# Fitting a minibinder to a Treponema hemerythrin

How do you cover an oily patch with charges along its edge? That is the problem posed by this site on a hemerythrin family protein from Treponema sp., where isoleucines, leucines and valines sit beside lysines and glutamate. Nonpolar side chains benefit from burial, while charged ones need water or a polar partner.

Target sequence: MNTLTSSVTNLTDDKDLIRWDTKFALGIPIIDEQHKHLVELCNKVYTEVLASRLKYENDKNAQWQNAMAGTLKECVNYVATHFSNEEKIMKLVGYEQFSEHKNRHDEFTKKVLETAKGFESMDFSDAIKFCKFLYEWILSHIAHEDKLYVKKVLEYKKI

Starting 94-residue minibinder: DDDDDDDSSSSSSRARFFALFQRALNALSEIFDRLERRPNGPNDPRYIRARAYAARLLAFLFDGPDFDDDVYSESDALDFADTIVDLAESIPDN

In silico complex, binder last:
Amino acid sequence: MNTLTSSVTNLTDDKDLIRWDTKFALGIPIIDEQHKHLVELCNKVYTEVLASRLKYENDKNAQWQNAMAGTLKECVNYVATHFSNEEKIMKLVGYEQFSEHKNRHDEFTKKVLETAKGFESMDFSDAIKFCKFLYEWILSHIAHEDKLYVKKVLEYKKI
Amino acid sequence: DDDDDDDSSSSSSRARFFALFQRALNALSEIFDRLERRPNGPNDPRYIRARAYAARLLAFLFDGPDFDDDVYSESDALDFADTIVDLAESIPDN
Repeated sequence: MNTLTSSVTNLTDDKDLIRWDTKFALGIPIIDEQHKHLVELCNKVYTEVLASRLKYENDKNAQWQNAMAGTLKECVNYVATHFSNEEKIMKLVGYEQFSEHKNRHDEFTKKVLETAKGFESMDFSDAIKFCKFLYEWILSHIAHEDKLYVKKVLEYKKI
Repeated sequence: DDDDDDDSSSSSSRARFFALFQRALNALSEIFDRLERRPNGPNDPRYIRARAYAARLLAFLFDGPDFDDDVYSESDALDFADTIVDLAESIPDN
């Protein structure tokens, strides 16, 4: 069985949940930098969940979720800022599928906010599942959906 | 200060690039939102000028988040953002 061909097994590889790879670069440096930073924030949340698990797994009185609140808020805020930037760029270039793309952003943001509201009552298993949801969604979104609007941006470059 | 713009990996120069890019992008979006609501908005000279600014801003997407004094300095970026903000402020919301 070859675990390297499964996106799920890549998620358990070593220390990072998502490895930034140049195959995810879309050819727009400022957007590529934002995508890389987003991946870095997702990995930060994941590694802090794992570190909290190692430290507090056997301490039922630990409020490990409180220590993570700042990192989670930083990640959520960066997602919102990044989506706002992309949506403005899509409108500037007249990307025809803007409404569908924004709907996917809004659905993801809604899910993240709903999950974040319940974070204080999460056990470690639920927190790890949330981290996997974040990176799976982000990876798929960059690879399949952001690629499409970037094609329109690259056409605009000819001006 | 290190807590602005969430950019912890770069020098303050990258943070300023991103902030100025963001400011210009927001102002352009505002210009288009206001003028596209008007019946003759796309023919407004300010709309035509904003389209040219949009093309120029989009071209900077390909140069990355670093200033280059020979091509696109921080002073150039500040002047550009200020120009677009001034244009946006010249267009009342109705």

All structures and outcomes here are computed, with none measured in a lab. Each trial is compared with the working design, the best so far, and its swaps are kept only if they improve on it. Residues belong to the binder unless marked as the target's.

## Around the target's I30

Problem 1: Is the binder predicted to bind better with F17I?

Solution: No, worse. On helix 1, F17 rests against target I30, whereas isoleucine finds no lasting partner. L61 also loses target I89, so the cost may reflect a wider disturbance.

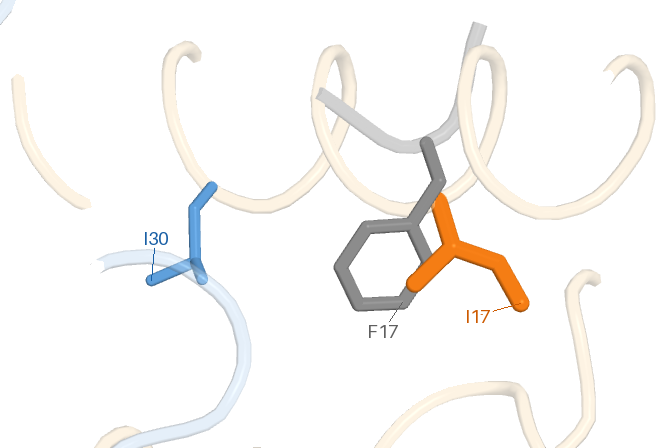
F17I beside target I30, with the old side chain gray, the new one orange and the target blue. Here and below, any dashes link polar atoms that lie close in one sampled model; the description keeps to bonds found in a majority of the models.

Problem 2: If the binder carried N26E+L61V, would its predicted binding get stronger?

Solution: No, it would weaken. N26 hydrogen-bonds to target K88, and L61 on helix 2 nestles among target I28, I30 and I89. Valine may be too short there, but the variant cannot be placed reliably, and neither swap is tested alone.

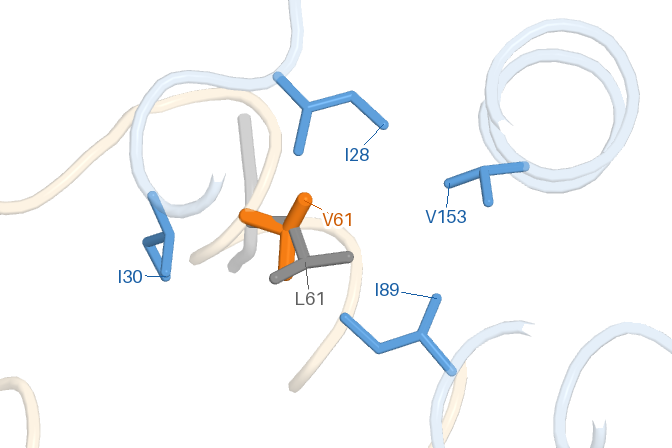
L61V with target I28, I30, I89 and V153.

## Near the target's L92 and Y156

Problem 3: Where does the prediction put L58V+F62R: stronger binder, weaker binder, or no change?

Solution: A much stronger binder, so both helix 2 swaps are kept. V58 retains leucine's contacts with target L92, V93 and Y156. F62 lies against target V153, L154 and K157; arginine keeps the valine and leucine, leaves the lysine, and hydrogen-bonds to the backbone of target Y156. Elsewhere, L61 gains target V153, and R14 loses its salt bridge to target E33.

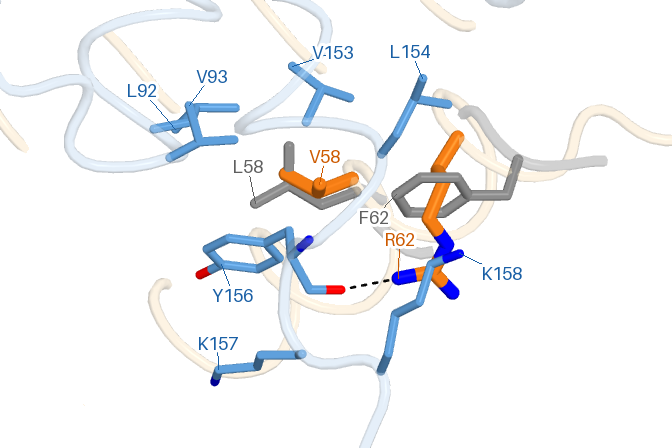
L58V+F62R, with the old binder overlaid on the new pose, near target L92, V93, V153, L154 and Y156.

Problem 4: What is the predicted effect of V58L on binding?

Solution: Positive. Leucine meets the same target L92, V93 and Y156, perhaps filling the space better, while R14 slips off target E33. The new working design differs from the start only by F62R, which therefore earns credit for the earlier gain. Arginine plausibly suits this edge because its stem covers nonpolar surface while its tip bonds to backbone.

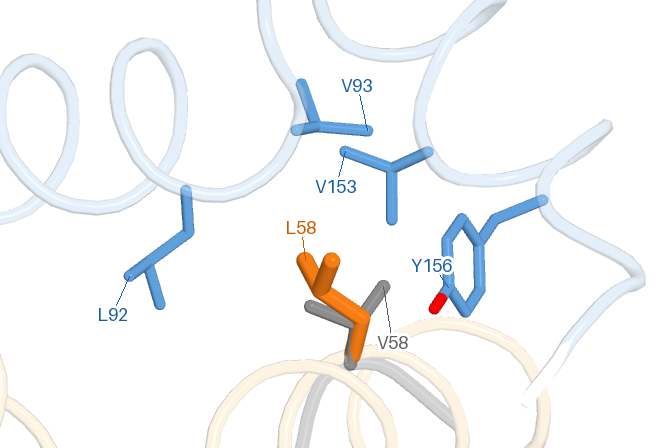
V58L with target L92, V93, V153 and Y156.

Problem 5: Is F32R neutral as far as predicted binding goes?

Solution: No, it's detrimental. On helix 1, F32 covers target L92, while arginine instead hydrogen-bonds to the backbone of target K91. A nonpolar ring is probably the better neighbor for that leucine.

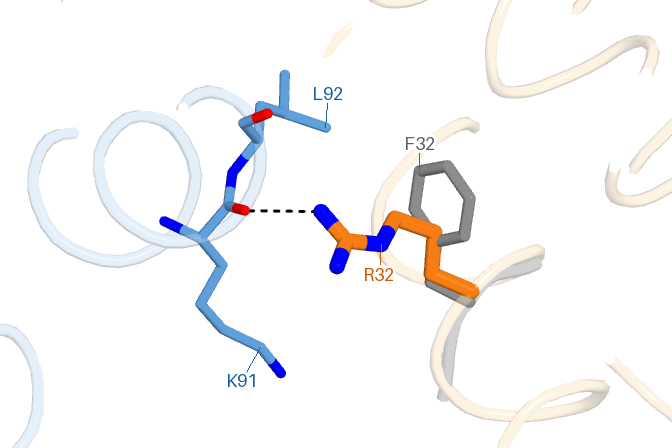
F32R beside target K91 and L92.

Problem 6: Is the binder expected to bind better with L57K+L58R?

Solution: No, far worse. L57 grazes target L92, and L58 sits against target L92, V93 and Y156. The variant has no dependable modelled placement. Burying positive charge on this oily patch is a likely cause, though the swaps cannot be separated.

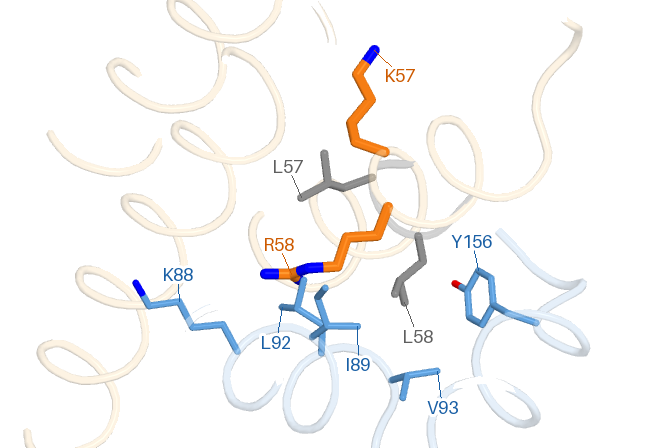
L57K+L58R overlaid on the earlier design's pose, with target K88, I89, L92, V93 and Y156.

## Along the binder's helices

Problem 7: If the binder carried A50L, would its computed binding strengthen?

Solution: No, it would weaken sharply. Neither side chain at this helix 2 position holds a target contact. L25 loses target L92 as L28 gains it, P65 reaches target P29, and R14 regains its salt bridge to target E33. These shifts don't explain so large a loss.

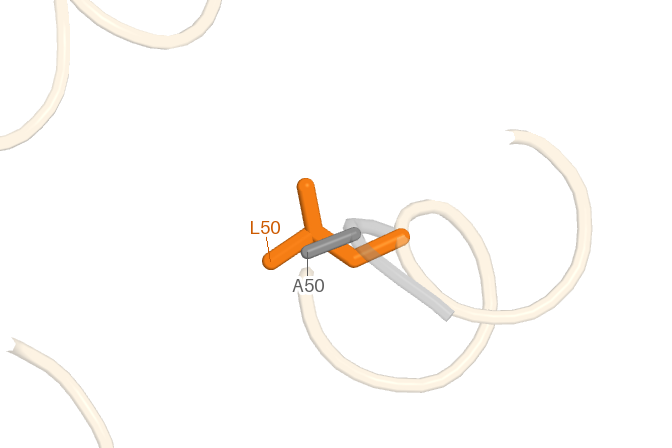
A50L, with no target residue near enough to draw.

Problem 8: Which predicted bin fits L25M+A59I: stronger binder, weaker binder, or no change?

Solution: Weaker binder. L25 on helix 1 touches target N85, K88, I89 and L92, and methionine gives up the last of these. On helix 2, I59 leans on target Y156, which alanine only brushes. The lost contact may outweigh the new one, but either swap could be responsible.

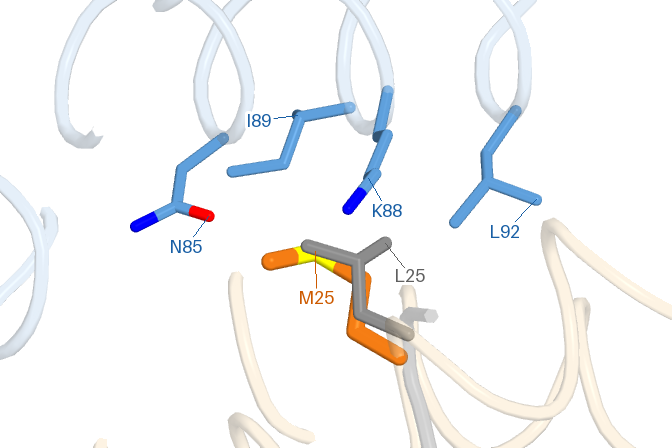
L25M with target N85, K88, I89 and L92.

Problem 9: How does F17M+L28V affect modelled binding?

Solution: Neutral, so the working design stands. Methionine loses F17's contact with target I30, while position 28 on helix 1 skims target L92 either way. A54 gains target L92 and P65 gains target P29, possibly compensating. Losing F17's contact is evidently not always costly.

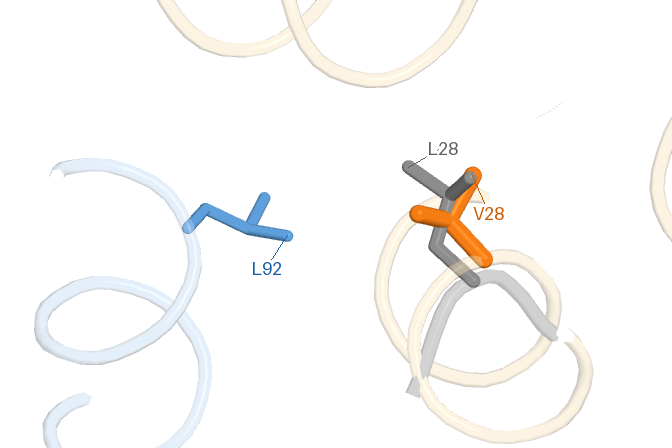
L28V beside target L92.

Problem 10: Is S29I+L58Y a neutral change for predicted binding?

Solution: No, it's highly detrimental. Position 29 on helix 1 stays against target K88. Y58 keeps target V93 and Y156 but trades target L92 for V153. F32 also loses target L92, and R62 loses its backbone hydrogen bond. Tyrosine's bulk may displace these neighbors, although S29I could contribute.

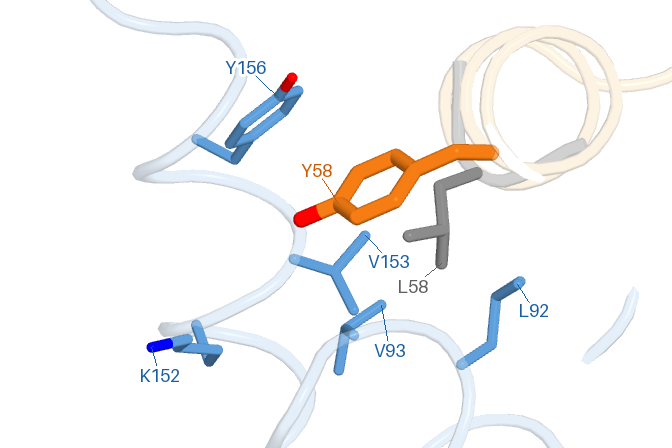
L58Y with target L92, V93, K152, V153 and Y156.

## The target's P29 to Q34 and the binder's loops

Problem 11: Does the binder bind better in the prediction with F18I?

Solution: Yes, better, and the swap joins the working design. On helix 1, F18 touches target I30 and E33, while I18 meets target E33 and Q34. R14 recovers its salt bridge to target E33, and F21 gains target I89. The smaller side chain may let the helix settle differently. There are losses too: Q22's hydrogen bond to target N85, L25's contact with target L92, and binder D33's salt bridge to target K91.

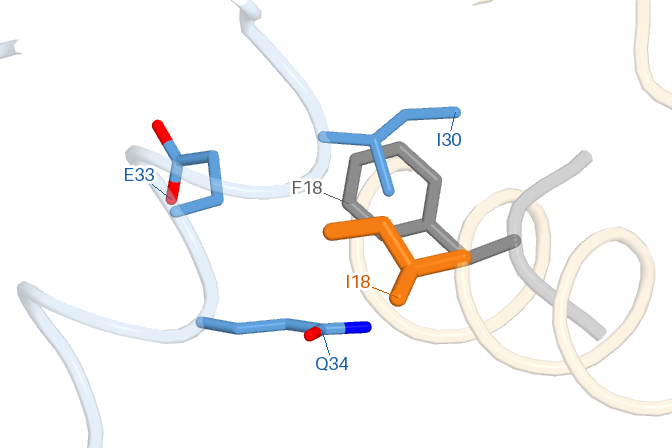
F18I with target I30, E33 and Q34.

Problem 12: If the binder carried L61F+F67L, would its predicted binding get stronger?

Solution: No, it would weaken greatly. F61 keeps leucine's partners, target I28, I30 and I89. In the loop, F67 spreads over target P29, I30 and E33, but L67 holds none of them, and P65 loses target P29. Lost loop coverage is a plausible cause, as is crowding at position 61.

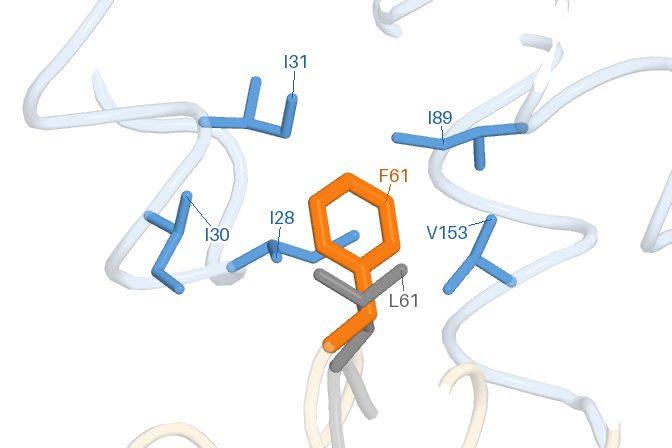
L61F with target I28, I30, I31, I89 and V153.

Problem 13: How does the prediction sort F21Y+F60Y: stronger binder, weaker binder, or no change?

Solution: Weaker binder. F21 on helix 1 contacts target I30 and I89, and F60 on helix 2 contacts target I30. Afterward, Y21 scarcely reaches target I30, while Y60 and L61 lose it. The added hydroxyls may be hard to bury against this nonpolar surface.

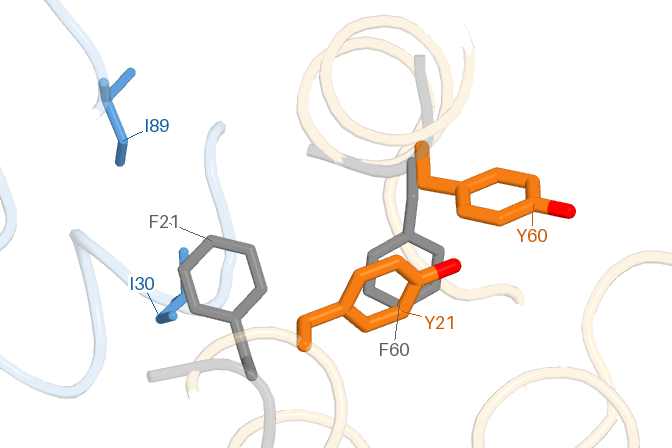
F21Y+F60Y with target I30 and I89.

Problem 14: What is the expected effect of F32R+F60L on binding?

Solution: Negative, by a wide margin. This time R32 keeps phenylalanine's contact with target L92. L60 loses the ring's hold on target I30, P65 and F67 lose that residue too, and F67 also leaves target E33. Since F32R alone costs less in an earlier design, F60L may add damage by unsettling the loop.

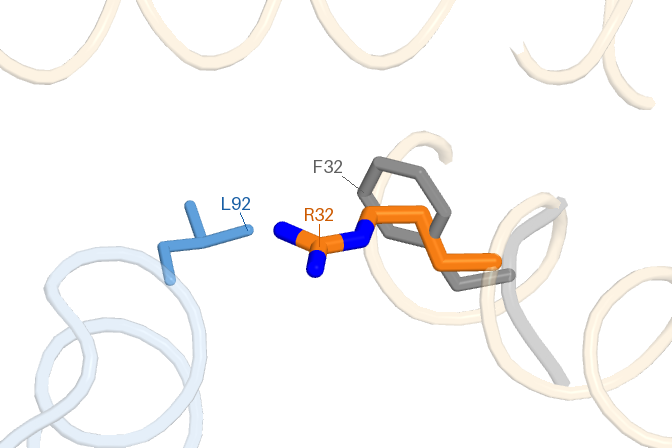
F32R beside target L92.

Problem 15: Is D93P neutral as far as computed binding goes?

Solution: Yes, neutral, and it is not kept. Neither aspartate nor proline engages the target from this loop position near the binder's end.

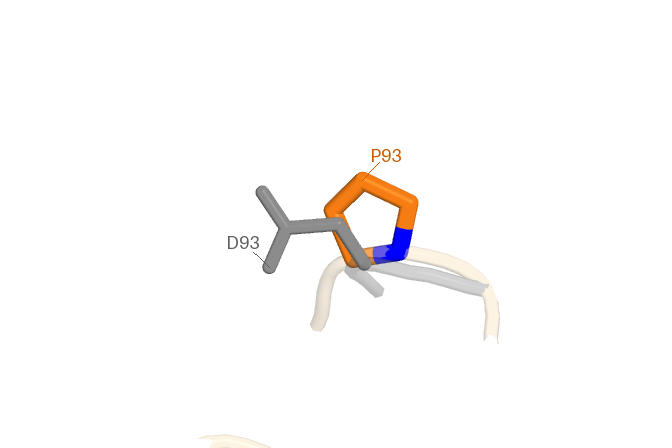
D93P, with no target residue close enough to show.

## The whole interface

The best design carries F18I+F62R and is predicted to bind far better than the start, with a confidently modelled interface.

Final sequence: DDDDDDDSSSSSSRARFIALFQRALNALSEIFDRLERRPNGPNDPRYIRARAYAARLLAFLRDGPDFDDDVYSESDALDFADTIVDLAESIPDN

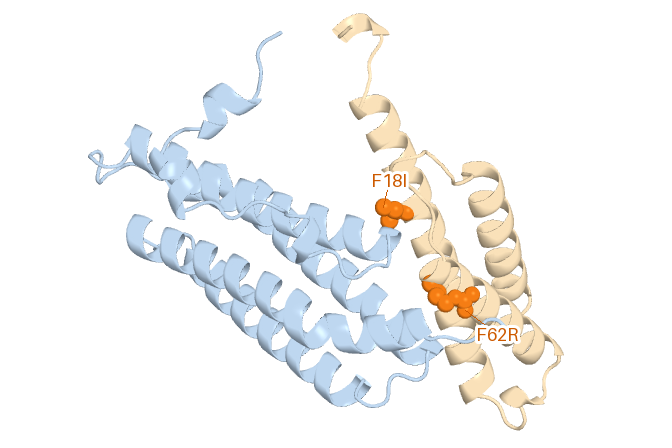
The final complex, with the target pale blue, the binder pale orange and the side chains from F18I+F62R as orange spheres.

The predictions favor a nonpolar center. F17, F21, F60, L61, P65 and F67 surround target I30, L25 reaches target I89, and F32 and L58 cover target L92. Leucine beats valine at 58, and isoleucine beats phenylalanine at 18. At the edge, R14 pairs with target E33 and N26 with target K88, while the largest gain comes from arginine at 62, which combines nonpolar contact with a backbone hydrogen bond.

The predictions disfavor isoleucine at 17, arginine at 32 and leucine at 50, even though position 50 makes no lasting target contact. Paired swaps suggest, less certainly, avoiding charge at 57 and 58, tyrosine at 21, 58 and 60, resizing L61, and removing the rings at 60 and 67.